# Fitting a nanobody to a helical patch on a barrier-to-autointegration factor-like protein

A valine sits in the middle of a helical patch, flanked by small nonpolar side chains, with charged ones toward either end. The patch belongs to our target, the barrier-to-autointegration factor-like protein of the naked mole-rat, Heterocephalus glaber. The binder is a 120-residue nanobody. All the structures and binding effects here are computed, and none is measured.

Target sequence: MVTLGGPGGTKDMEPMSPGLRAFLSEPMGEKDVCWVDGVSRELAVNLVAKGFSKAYILLGQFLLMHKDEDEFQKWLIDCCGATECEARRSTTCLKEWCTCFL

Starting nanobody: QVQLQESGGGLVQAGGSLRLSCAASGRTSSIAAIAWFRQTPGKEREFVAAIVFSTDVTLYADSVKGRLTISRGNAKNTVSLQMNVLKPDDTAVYYCAANVRDGGGLRKYWGQGTQVTVSS

The two are predicted to dock like this:
């Protein structure tokens, strides 16, 4: 179950952000949505207000959208008030989690 | 369609306390959350704290955790920010903002701000 970001394996990939590495290093469990890399406190307020208080709930939305990165990013921006940067990073975070664990 | 009015700012010595208030008026039934932001001259606005109305869940910036407390106020559609153990670094204009449900998304409305000055 070692992640793709292992020391010797990262030279063929873009550098993994510290937040992404942290998210992938532990079970998702009952972690709050702000643990998803790219979800700022401001975006987290909006997500919680829409019922997305836990990381696994936001993952559920991504999965319901068939892991469509463009549609998920658009939904985050249009409906949750995410910036483009937040949308891209959080989508990448959930995508990488899915690659590692699904 | 939502107007916000901040109050409670002022001058306080380091280590002191202030209580800010944000009163919402207009079409307030659709407010999902109220948040506080702050801004110093020459810097971008910074998130401080928020409360989600449906659940009373609160969120805080790391820089203020343990010192500031956001809560629903006594008056309807009022939110308070209790500020304790204030530091000179807390000097800023404090803005409240409301995230209001609008269709399937959220629209943000801003107050005019209240100055907080913490002297050493």
């Amino acid at each position: 179950m070692v992640t793709l970001g292992g020391p010797g394996g990262t030279k063929d990939m873009e550098p993994m952000s510290p937040g992404l590495r942290a998210f992938l290093s532990e079970p998702m469990g009952e972690k709050d949505v702000c643990w998803v890399d790219g979800v700022s406190r401001e975006l987290a307020v909006n997500l919680v207000a829409k019922g997305f208080s836990k990381a696994y709930i936001l993952l559920g939305q991504f999965l319901l959208m068939h892991k469509d990165e463009d549609e998920f990013q658009k939904w985050l921006i249009d409906c949750c008030g995410a910036t483009e940067c937040e949308a891209r990073r959080s989508t990448t975070c959930l995508k990488e989690w899915c690659t590692c664990f699904l | 369609q939502v107007q916000l009015q901040e109050s409670g700012g002022g001058l306080v010595q380091a280590g002191g306390s202030l209580r800010l208030s944000c009163a919402a008026s207009g079409r307030t039934s659709s407010i999902a959350a109220i948040a506080w932001f702050r801004q110093t001259p020459g810097k971008e606005r910074e998130f401080v704290a928020a409360i989600v109305f449906s659940t009373d869940v609160t969120l805080y910036a790391d820089s203020v955790k343990g010192r500031l407390t956001i809560s629903r106020g006594n008056a309807k559609n009022t939110v308070s920010l209790q500020m304790n153990v204030l530091k000179p670094d807390d000097t800023a204009v404090y803005y409240c903002a409301a995230n209001v449900r609008d269709g399937g998304g959220l629209r943000k409305y801003w107050g005019q701000g209240t100055q907080v000055t913490v002297s050493s």

Numbering runs sequentially along each chain and follows no antibody scheme. The valine is target Val45, which the nanobody covers with framework Phe47 and with Ala50 and Leu59 of CDR2, its second binding loop. The third loop, CDR3, reaches target Asn46 and Lys50.

Each mutant is compared with the baseline, the best design so far. Replacements are always in the nanobody.

## Ala33→Gly and Gly104→Ala

What happens when CDR1 loses a methyl group and CDR3 gains one? The pair is predicted to be strongly deleterious. In the baseline, Ala33 grazes target Val45, and the backbone of Gly104 forms a hydrogen bond with target Lys50. The mutant has no reliable bound structure, and the loss cannot be assigned to either replacement alone.

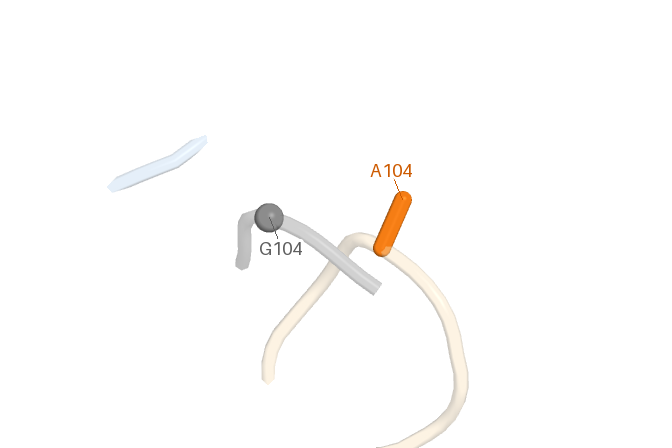
Gly104→Ala is laid onto the baseline pose, with the old side chain in gray and the new in orange; target residues, blue in these close-ups, are too distant to appear. These views use one predicted model apiece and draw its polar contacts as dashes; the description keeps to bonds found in a majority of the models.

## Leu106→Asp

Can an acid stand in for this CDR3 leucine? The mutant comes out behind in the prediction. Leu106 rests against target Asn46, while the aspartate version cannot be placed with confidence. A short, charged side chain probably covers this surface poorly and is costly to pull out of water.

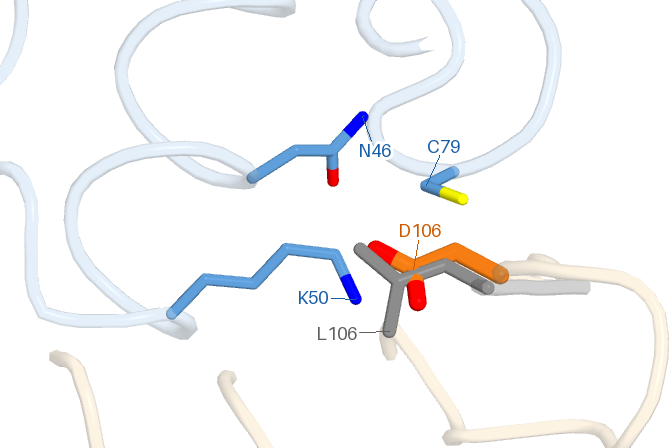
Leu106→Asp is shown with target Asn46, Lys50 and Cys79.

## Gly105→Tyr

Does an aromatic ring at the neighboring position make a difference? It is predicted to be neutral, so the glycine stays. Gly105 only brushes target Cys79, whereas the tyrosine lies against both Asp78 and Cys79. There seems to be room for a ring, but the extra contact brings no computed gain.

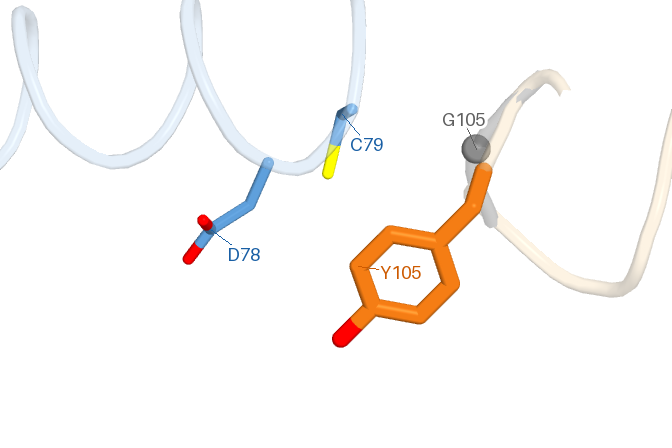
Gly105→Tyr appears beside target Asp78 and Cys79.

## Ala33→Asp

How does a charge fare in CDR1? This mutant falls far behind in the prediction. The alanine's light touch on target Val45 gives way to an uncertain binding arrangement. A plausible reading is that the carboxylate is larger than the space allows, or finds no partner beside the nonpolar valine.

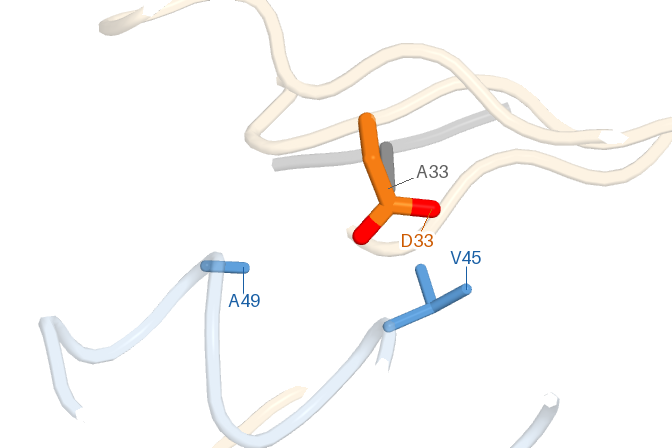
Ala33→Asp is drawn with target Val45 and Ala49.

## Gly104→Asp

What does aspartate do at position 104? It is predicted to be beneficial, and this mutant becomes the baseline. The backbone hydrogen bond to target Lys50 is present before and after, and no salt bridge appears, so the contacts do not explain the gain. One possibility is that replacing flexible glycine steadies the loop.

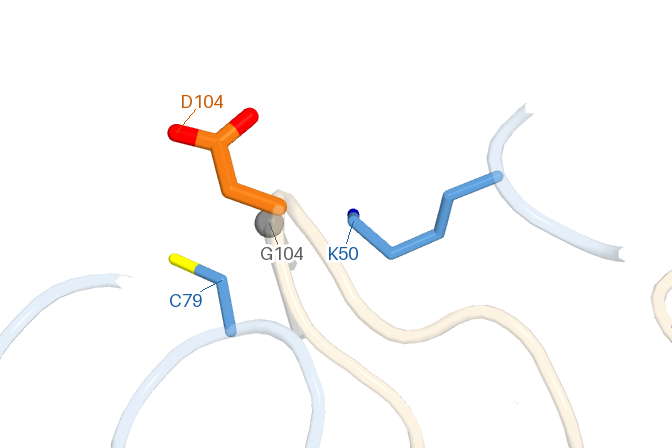
Gly104→Asp is shown near target Lys50 and Cys79.

## Ser29→Asp

Does an acid elsewhere in CDR1 matter? The prediction is essentially unchanged, and Ser29 remains. Neither serine nor aspartate makes lasting contact with the target, which fits a position outside the interface.

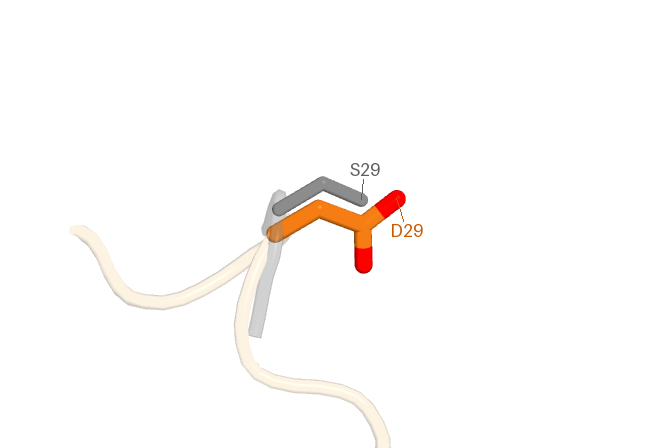
Ser29→Asp is shown with no target residue near enough to draw.

## Leu59→Gly and Gly105→Arg

What if CDR2 gives up a leucine while CDR3 takes on an arginine? Together they are predicted to be strongly deleterious. Leu59 normally covers target Ala44 and Val45, and Gly105 skims Asp78 and Cys79. No trustworthy pose emerges for the mutant. Losing the leucine's nonpolar surface is a reasonable suspect, but the arginine could also be responsible.

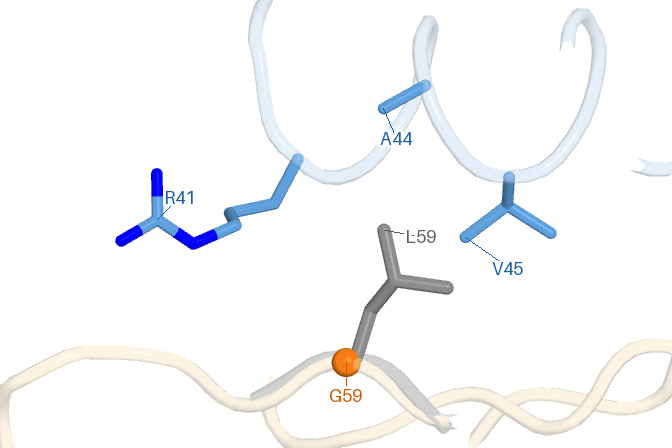
Leu59→Gly is laid onto the baseline pose beside target Arg41, Ala44 and Val45.

## Val52→Ala

Can this CDR2 side chain be made smaller? The mutant comes out far behind in the prediction. Val52 spans target Val48 and Ala49, while alanine reaches only Val48. The nanobody's Leu59 picks up contact with Val48, apparently without making up the loss. The valine's branches probably fill space over the helix that a lone methyl group leaves empty.

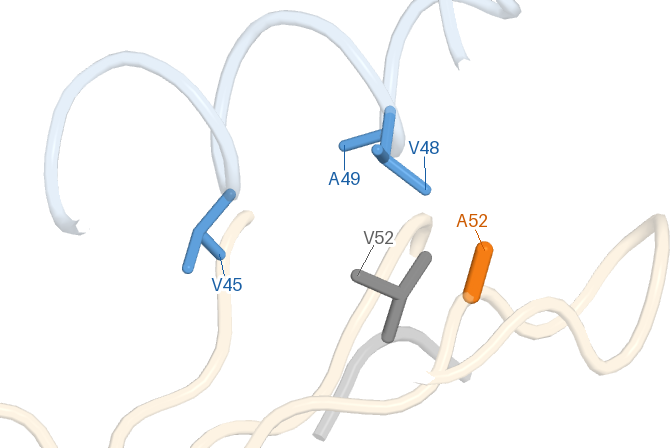
Val52→Ala appears with target Val45, Val48 and Ala49.

## Asp102→Arg and Gly105→Ala

How does CDR3 respond to a charge reversal and an added methyl group? The combination comes out ahead in the prediction, and both replacements join Asp104 in the baseline. Position 102 has no persistent target contact with either side chain. Ala105 keeps the glycine's glancing contacts with target Asp78 and Cys79 and also brushes Lys50. These small shifts do not clearly explain the gain, and neither replacement can take the credit alone.

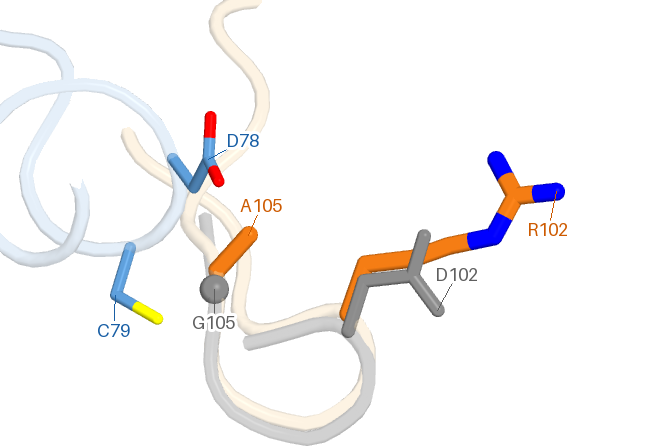
Gly105→Ala and Asp102→Arg are shown with target Asp78 and Cys79.

## Asp104→Pro

What happens when proline takes the aspartate's place? The swap is predicted to be neutral, and Asp104 stays. Proline preserves the backbone hydrogen bond to target Lys50 and adds packing against Cys79. Since an uncharged, rigid residue does about as well, the negative charge looks dispensable.

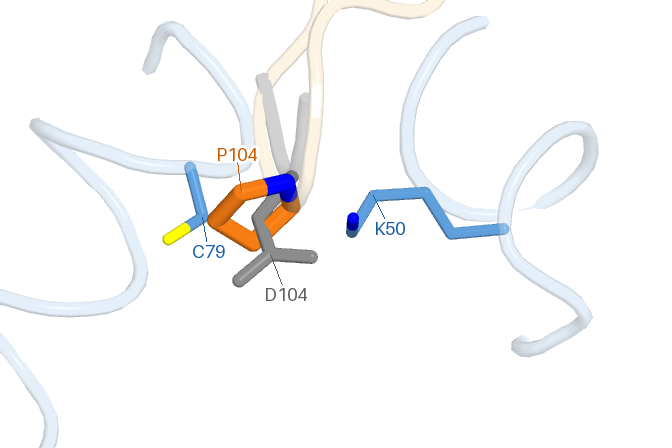
Asp104→Pro is drawn beside target Lys50 and Cys79.

## Ala50→Leu

What does a larger nonpolar residue do over the central valine? Leucine is predicted to be strongly deleterious. The nanobody's Ala50 sits directly against target Val45, and the mutant has no dependable docked structure. Alanine probably fills the gap already, so added bulk would push the surfaces apart.

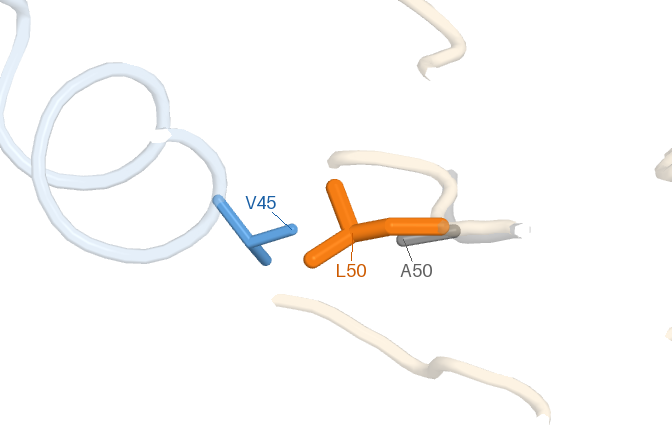
Ala50→Leu is laid onto the baseline pose next to target Val45.

## Leu106→His

Does a polar ring suit position 106? Histidine lands far behind in the prediction. In the current baseline, Leu106 lies against both target Asn46 and Lys50, but with histidine the pose becomes uncertain. Its ring nitrogens may be partly buried without suitable hydrogen-bond partners.

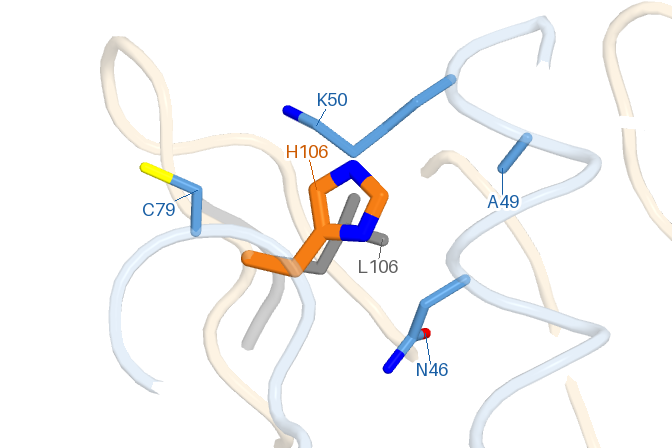
Leu106→His is shown among target Asn46, Ala49, Lys50 and Cys79.

## Leu106→Thr

What about a small, branched side chain there? Threonine is predicted to be deleterious. The leucine's packing on target Asn46 and Lys50 dwindles to faint contact with those residues and Cys79. Farther away, framework Phe47 loses touch with target Glu42. Threonine seems too short and polar to fill the space, and the whole nanobody may sit a little differently as a result.

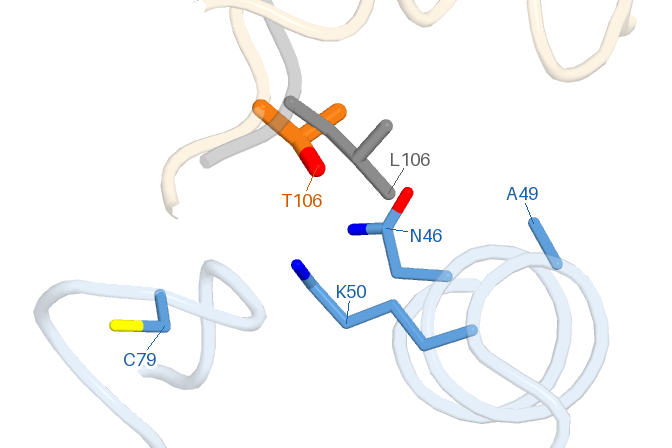
Leu106→Thr appears with target Asn46, Ala49, Lys50 and Cys79.

## Leu106→Phe

How does a nonpolar ring compare with the leucine? Phenylalanine comes out ahead in the prediction and enters the baseline. It keeps the packing on target Asn46 and Lys50 and extends it to Ala49. Elsewhere in CDR3, Arg101 gains a hydrogen bond to the backbone of target Ala49, and Ala105 settles against target Cys79.

A broad hydrocarbon face probably suits the alanine's methyl group and the lysine's carbon chain. Taken with the aspartate, histidine and threonine mutants, this suggests that the position needs both size and nonpolar character.

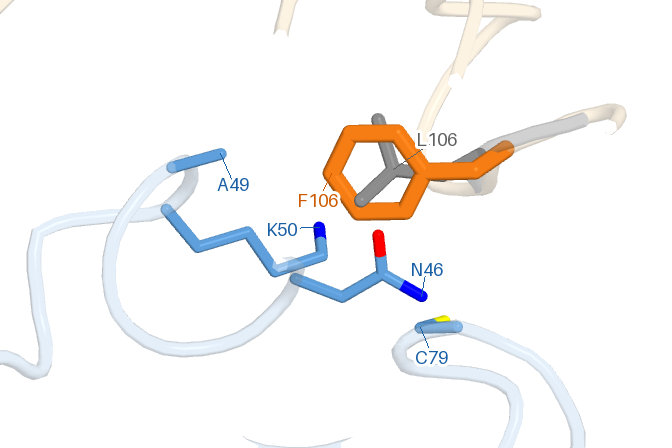
Leu106→Phe is drawn with target Asn46, Ala49, Lys50 and Cys79.

## Asp104→Glu

Does a longer acid change anything? Glutamate is predicted to be neutral, leaving Asp104 in place. It retains the backbone hydrogen bond to target Lys50 and adds a salt bridge to the same residue. Surface ion pairs often contribute little because water competes for both charges, which may be the case here.

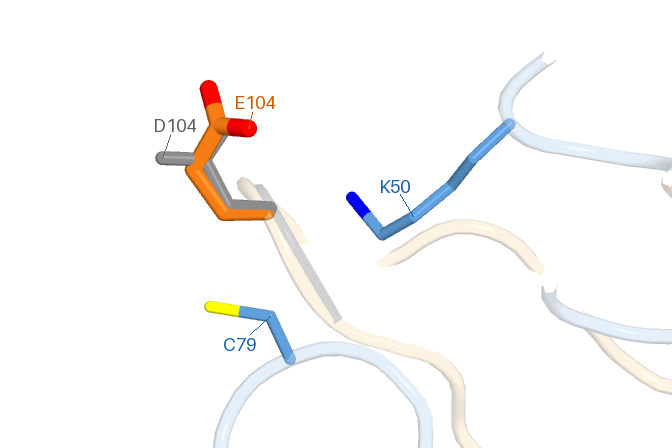
Asp104→Glu is shown beside target Lys50 and Cys79.

## Asp104→Ser

And a small, uncharged polar residue? Serine comes out level in the prediction, so the baseline keeps its aspartate. The backbone hydrogen bond to target Lys50 survives, although the nanobody's Ala105 no longer packs against target Cys79. With proline, glutamate and serine each matching aspartate, the backbone seems to matter more here than the choice of side chain.

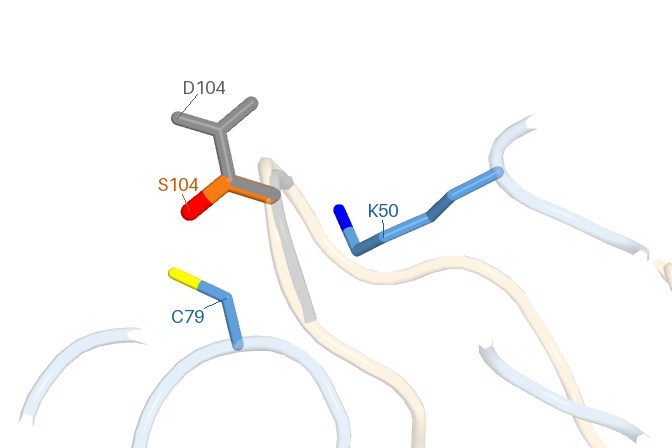
Asp104→Ser appears near target Lys50 and Cys79.

## The resulting design

The best design carries Asp102→Arg, Gly104→Asp, Gly105→Ala and Leu106→Phe, all in CDR3. It comes out far ahead of the starting nanobody in the prediction, with a confidently modelled interface.

Final nanobody: QVQLQESGGGLVQAGGSLRLSCAASGRTSSIAAIAWFRQTPGKEREFVAAIVFSTDVTLYADSVKGRLTISRGNAKNTVSLQMNVLKPDDTAVYYCAANVRRGDAFRKYWGQGTQVTVSS

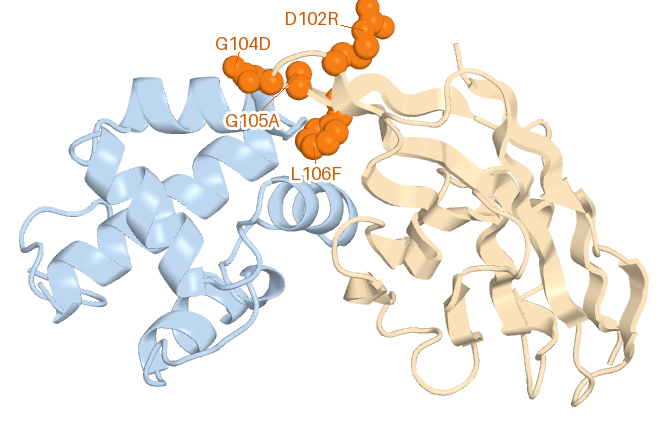
The final complex shows the target in pale blue and the nanobody in pale orange, with side chains that differ from the start as orange spheres.

## What this target wants

The predictions favor a close nonpolar fit over target Val45, Val48 and Ala49. On the nanobody, that means a small alanine at 50, a valine at 52 and a large nonpolar side chain at 106, where phenylalanine does best of those tried. Phe47, Val57 and Leu59 complete the cover, though none is tested alone.

Polar contacts surround this core in the model. Nanobody Asp62 and the Tyr60 backbone meet target Arg41. Lys108 pairs with target Glu42, which also rests against framework Phe37, while Asn99 bonds to target Asn46 and Arg101 to the target's Ala49 backbone. These contacts are not probed individually. Position 104 holds target Lys50 through its backbone and accepts varied side chains, with aspartate favored over glycine. Ala105 and Arg102 are supported only as a pair.

The predictions argue against an acid at nanobody position 33, more bulk at 50, less bulk at 52, and polar or charged residues at 106. They also show no reward for an extra contact alone, whether from a tyrosine at 105 or a salt bridge at 104.